Scientist: What surface of this rice NAC domain-containing protein does the minibinder cover?

Colleague: Mostly a loop near the N-terminus, the helix after it and a neighboring loop, which mix greasy patches with polar groups. All the structures and outcomes here are computed, not measured.

Scientist: The target sequence is: MECGGALQLPPGFRFHPTDDELVMYYLCRKCGGLPLAAPVIAEVDLYKFNPWDLPERAMGGEKEWYFFSPRDRKYPNGQRPNRAAGTGYWKATGADKPVGSPRAVAIKKALVFYAGKPPKGVKTNWIMHEYRLADVDRSAAARKLSKSSHNALRVSIYFF

The starting binder is: GKPLEELNIKEYKGLFAFLEETVDMGEIPNEMVSTDFRIERLQEAIDNLKRVIKVLKKRGLKKLLKAFKKLLRKARRAKRKVKRERRREERRQ

Co-folded model of the target and the binder:
């Protein structure tokens, strides 16, 4: 049974990968065309939805939800400053961070969702982390990663 | 999600695949995570496998029960292996 959401885990079961696991085990396999044994990360077109519509499309969770999203063809390096989605937009915040040890293979970008149209949008408590495979060094393997088909997303809601 | 007692066969197979991936991630050496973290992840999988096995016994689902028991044995072997790796690392320090 596959719908817009992934496998719905029973109570007491959690999907909580680290940044490194999300990139190295899930994103790399997805972009390499390797099958994942379980449909634990749903594919979503990020730009069609407001963030409050995303939890129902993911495998369970209370405050964090995980997705694959096709890589933006116009901004493959994640440089798009305002990303229209649903009735609002995602805006990048803070500096990009490398993911991977001892050698970084991906870039983690943080974004915050604003309701409404830029520049007058209202900041919400919805946060997204986008993971893209990237040429973080000049090796042949890193160049291959920069042509990847998908990004991984962790969508979360922040409460005080 | 549905309680374990209410899953159909397909849903149990999906849960098996999820737990199998969790065990594989813990078993395979990964320079990016500590041995303590791998042991913790494997223990989480072991605990969850015990819960599923208990329910499968009550429901009499013999083929699934055999598969989940095999995975539990694999998870326990993996945990012992990683514990040995941790001891070797501690001795080198």

Do the binder edits E11K, F18M and F37R together disrupt association?

Colleague: Yes, severely, in the prediction, which finds no reliable binding arrangement. In the parent sequence, our best so far, F18 on the first helix rests against target L9, F15 and V40, and F37 on the second meets target T18. Losing both rings may matter, but the charge reversal at 11 shares the suspicion.

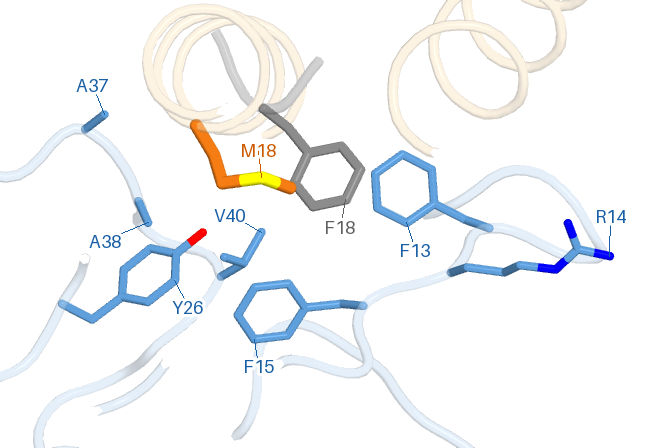
Binder edit F18M near target F15 and V40, with the old side chain gray, the new one orange and target residues blue. Each close-up shows one of several predicted models, with close polar atoms joined by dashes; the description keeps to bonds found in a majority of the models.

Scientist: With L7Y, A17L and G26H, would the complex be more or less stable?

Colleague: More stable, as modelled, so this candidate becomes the parent sequence. Binder Y7, in the opening loop, lies against target P10 and hydrogen-bonds to the Q8 backbone, where leucine only grazed P10. Binder L17 reaches target A37 as well as A38, and H26 gains a hydrogen bond to target E21. Any of them could contribute.

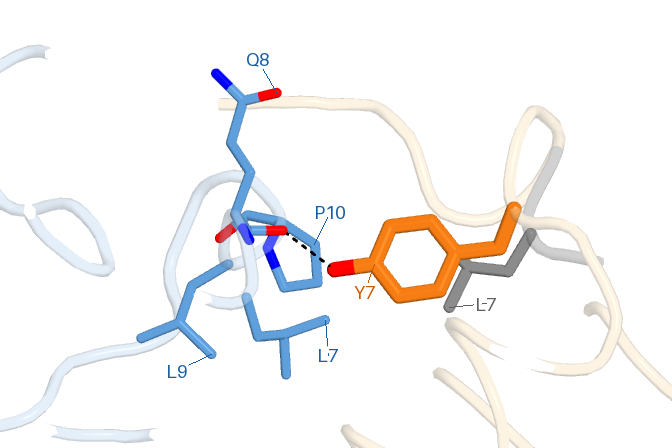
Binder edit L7Y beside target Q8 and P10.

Scientist: Should E11S count as a downgrade?

Colleague: Yes, a large predicted downgrade, with no dependable pose. Binder E11 leans on target L7 in the parent sequence. Serine may be too short, or the charge may matter, but that modest contact hardly explains the collapse.

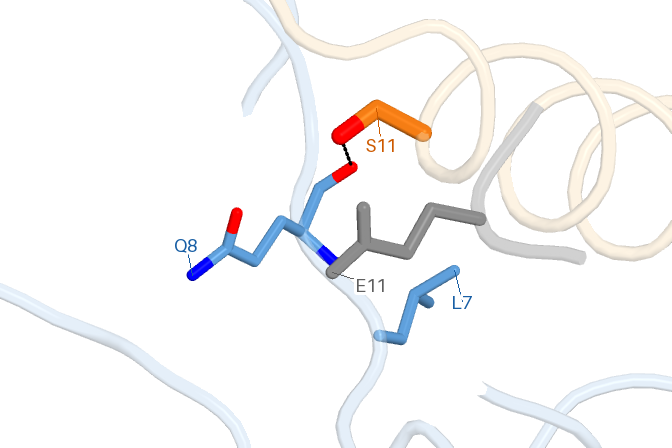
Binder edit E11S near target L7 and Q8.

Scientist: How would L17A change the interaction?

Colleague: It is predicted to weaken it greatly. Alanine keeps target A38 but loses A37, which suggests that leucine's nonpolar reach helps here, though the drop is large for so small a change.

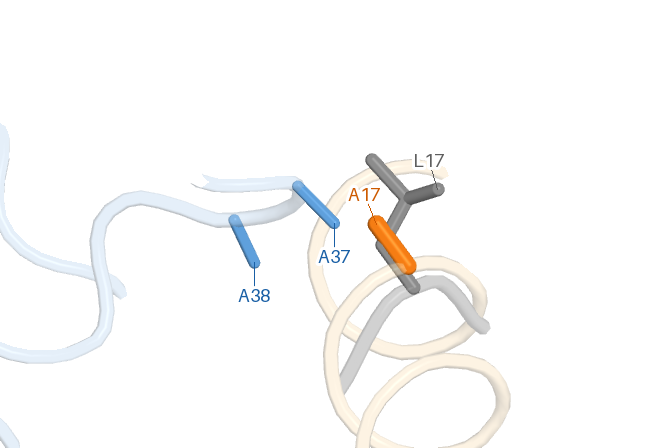
Binder edit L17A facing target A37 and A38.

Scientist: Does T22Q disrupt association?

Colleague: No, predicted association improves, and we keep the edit. Threonine on the first helix has no lasting contact, whereas glutamine hydrogen-bonds to target Y26, probably because its longer side chain spans the gap.

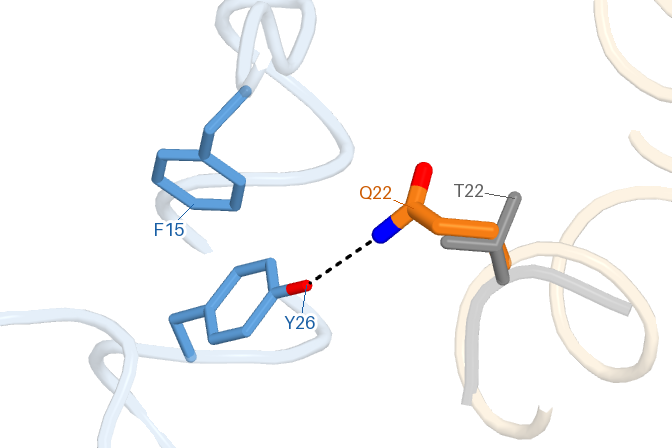
Binder edit T22Q near target F15 and Y26.

Scientist: Would F37I make the complex more or less stable?

Colleague: More stable, by prediction, and it joins the parent sequence. The side chain shifts from target T18 to target E21. Binder M25 gains a backbone hydrogen bond to target Y25, and binder H26 settles against that ring, while binder L17 loosens from target A37 and A38. The smaller residue may let the binder reseat.

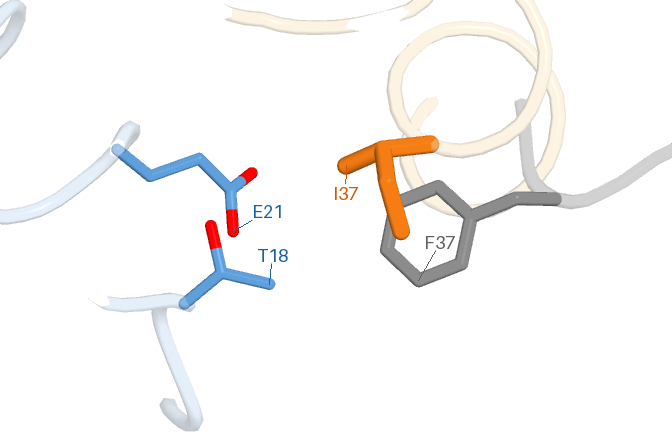
Binder edit F37I beside target T18 and E21.

Scientist: Is a candidate with L17Y, M32K, E44K and R51F a downgrade?

Colleague: Yes, a steep one in the prediction, which cannot place the binder with confidence. Binder M32, in the loop between the helices, nestles among target D20, M24, V99, G100 and V105, a largely nonpolar site that may resist lysine. Binder E44 and R51 also give up side chains that hydrogen-bond to target H16 and the G12 backbone. No edit can be singled out.

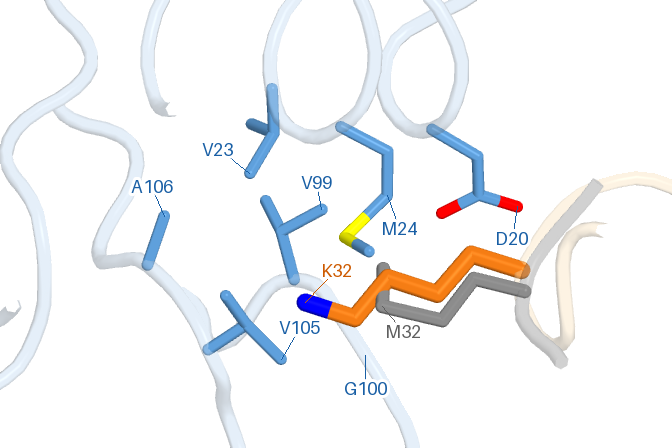
Binder edit M32K, laid onto the parent sequence's pose, near target D20, M24, V99 and V105.

Scientist: What would N48L do to the interaction?

Colleague: Probably little, according to the prediction, so N48 stays. Leucine on the second helix keeps target F13 and adds P10, but binder Y7 and L15 lose P10, and binder L4 loses F13. The gains and losses may cancel.

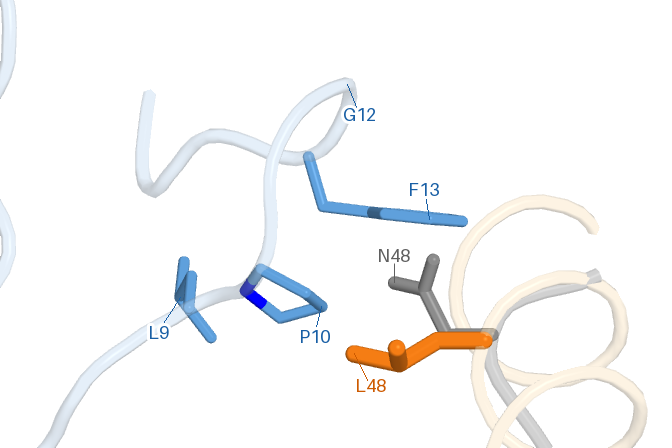
Binder edit N48L near target P10 and F13.

Scientist: Do F18Y, V33I, E44R and V52Y disrupt association?

Colleague: Yes, predicted association suffers badly, and no convincing pose emerges. All four positions touch the target in the parent sequence: 18 at the F15 patch, 33 at D20, E21 and Y25, 44 at H16 and 52 at F13. Crowding or a lost hydrogen bond is plausible, but the cause is unresolved.

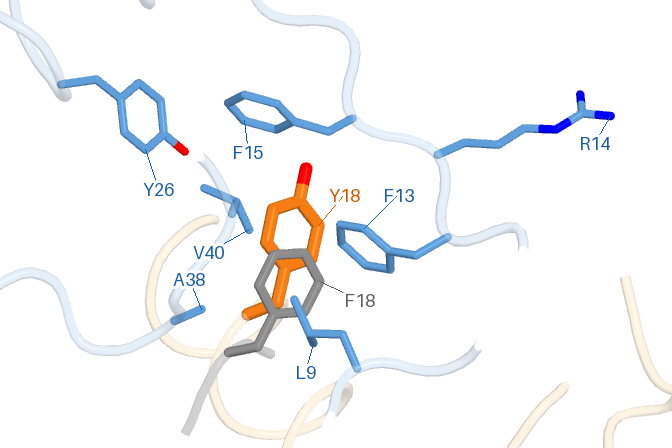
Binder edit F18Y near target L9, F15 and V40.

Scientist: With V33M alone, is the complex more or less stable?

Colleague: Much less stable, as computed. Valine in the connecting loop fits against target D20, E21 and Y25, while methionine retains only E21. Binder M25 and H26 also lose their backbone hydrogen bond and packing, respectively, with target Y25. A long side chain seems to unsettle this corner.

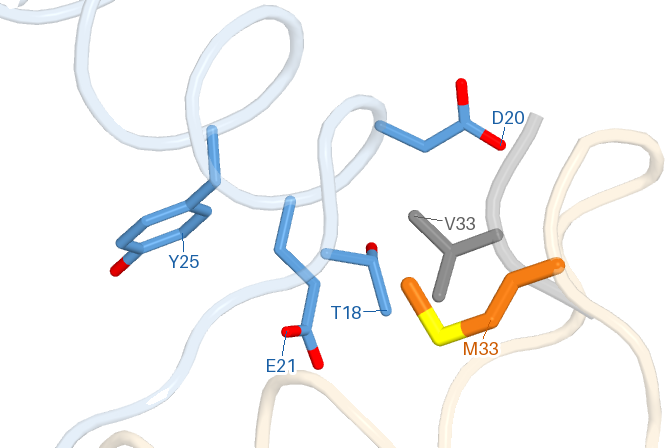
Binder edit V33M beside target D20, E21 and Y25.

Scientist: Would L4Y, L15Y, L17Y and I37T amount to a downgrade?

Colleague: Yes, a major predicted downgrade, leaving the pose uncertain. Binder L4 and L15 both cover target P10 and F13, where tyrosines might be too bulky. Threonine also makes position 37 more polar, so the blame cannot be assigned.

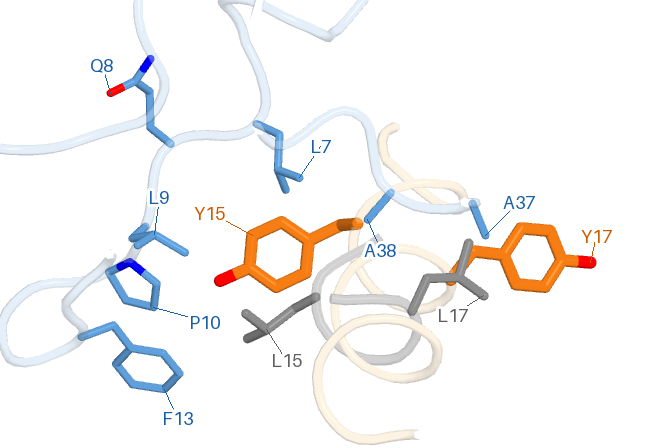
Binder edits L15Y and L17Y, laid onto the parent sequence's pose, near target P10, F13, A37 and A38.

Scientist: How would F18Q affect the interaction?

Colleague: It is expected to weaken it sharply. Phenylalanine touches target L9, F15, V40 and M59, while glutamine manages only A38 and V40. A flexible amide is probably a poor substitute for a ring on this greasy patch.

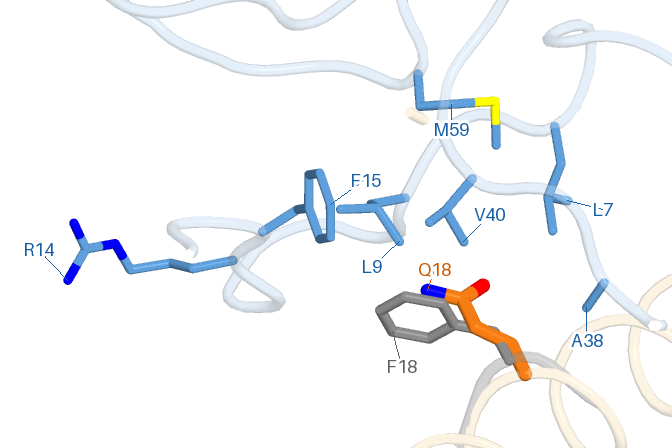
Binder edit F18Q near target L9, F15, A38 and V40.

Scientist: Do G1R, G14Q, F18Y and I28A disrupt association?

Colleague: No, they are predicted to promote it, giving a new parent sequence. Binder Q14 now rests on target L7. Binder Y18 keeps target L9 and V40, trading F15 and M59 for L7 and A38, while binder R1 and A28 make little or no contact. Credit is shared, but tyrosine at 18, also present in an earlier losing candidate, is evidently tolerated in this company.

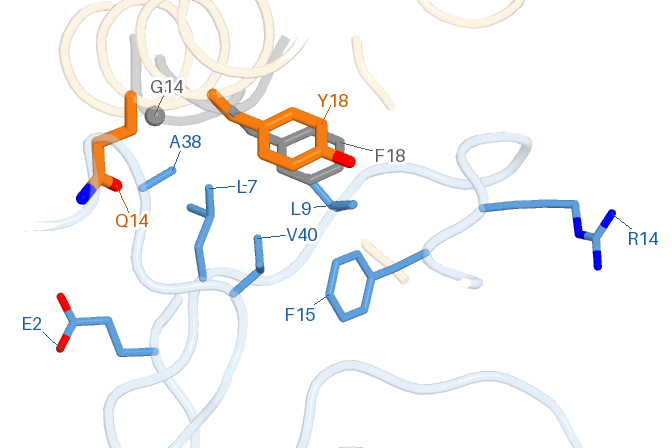
Binder edits F18Y and G14Q near target L7, L9, A38 and V40.

Scientist: Would N30S leave the complex more or less stable?

Colleague: About equally stable in the prediction, so N30 remains. Either side chain in this binder loop only brushes target M24 and Y25, presumably leaving little at stake.

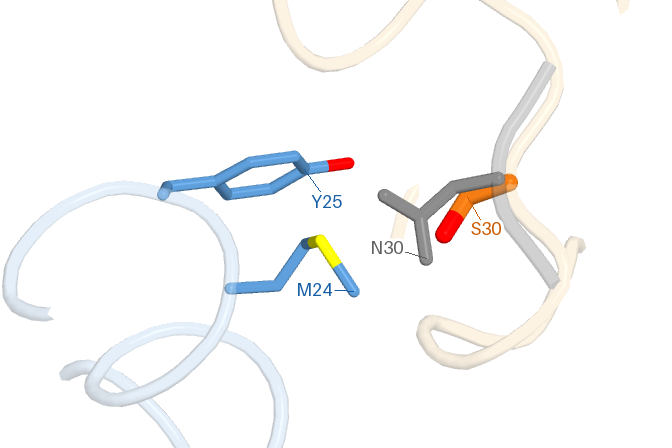
Binder edit N30S near target M24 and Y25.

Scientist: Is R1S a downgrade?

Colleague: No, it is predicted to be a lateral move, and R1 stays. Serine hydrogen-bonds to the target L9 backbone, where arginine merely skims the loop. A bond at a floppy chain end may be worth little.

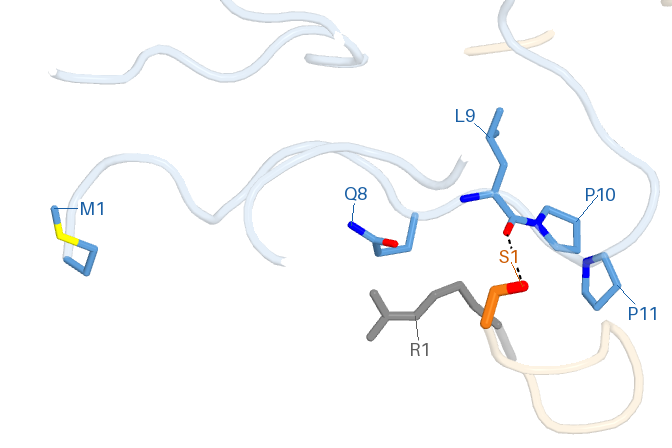
Binder edit R1S near target Q8, L9 and P11.

Scientist: How would E21D, R38W and E40Y change the interaction?

Colleague: They would weaken it greatly, as modelled. Binder E21 lies along target L36 and A37 and hydrogen-bonds to the A37 backbone. The shorter aspartate loses that packing and bonds to the A38 backbone instead. The new rings on the second helix gain no firm contact, and either could add to the damage.

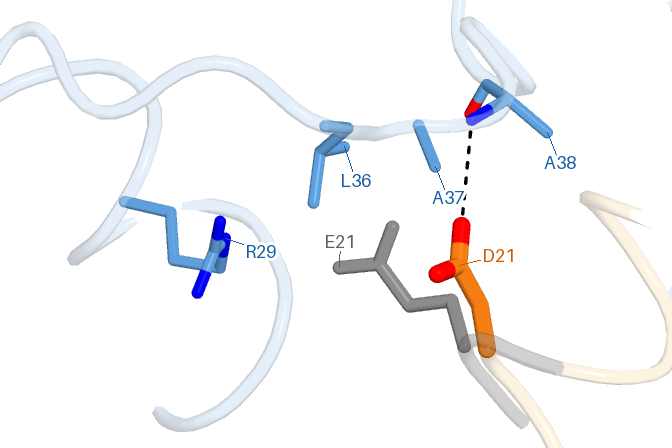
Binder edit E21D near target L36, A37 and A38.

Scientist: Do N30Y, I37V and R38Y disrupt association?

Colleague: Yes, predicted association falls steeply. Binder I37 touches target T18 and E21, but valine holds neither, and neither tyrosine finds a steady partner. Binder M25 and H26 again lose interactions with target Y25. Valine may be too small, though it isn't isolated here.

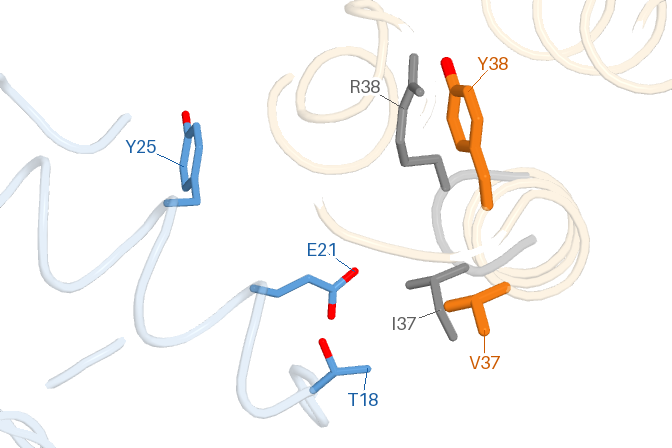
Binder edits I37V and R38Y near target T18, E21 and Y25.

Scientist: Which design comes out best overall?

Colleague: The one carrying G1R, L7Y, G14Q, A17L, F18Y, T22Q, G26H, I28A and F37I. Its predicted interface is confident and far better than the starting one.

Its sequence is: RKPLEEYNIKEYKQLFLYLEEQVDMHEAPNEMVSTDIRIERLQEAIDNLKRVIKVLKKRGLKKLLKAFKKLLRKARRAKRKVKRERRREERRQ

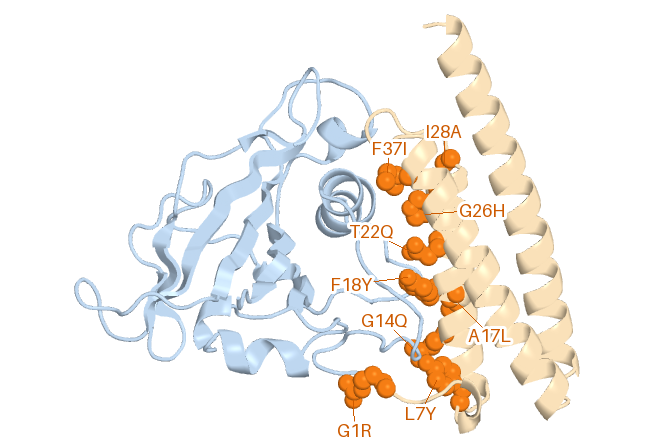
The final complex, with the target pale blue, the binder pale orange and side chains that differ from the start as orange spheres.

Scientist: So what does this target want from a binder?

Colleague: The predictions favor nonpolar cover for target P10 and F13, from residues such as binder L4, Y7, L15 and L19, and an aromatic ring at binder 18 against target L9 and V40. They favor leucine over alanine at 17, compact valine at 33 and isoleucine at 37, and the best design keeps M32 against target M24, V99 and V105.

Among polar contacts, they favor binder Q22 reaching target Y26. The best design also pairs binder H26 and R41 with target E21, binder E44 with target H16, and binder E21 with the target A37 backbone, though these aren't tested singly.

The predictions argue against serine at binder 11, glutamine at 18 and methionine at 33, and suggest caution with several bulky or charge-changing edits at once. Positions 1, 30 and 48 look more forgiving.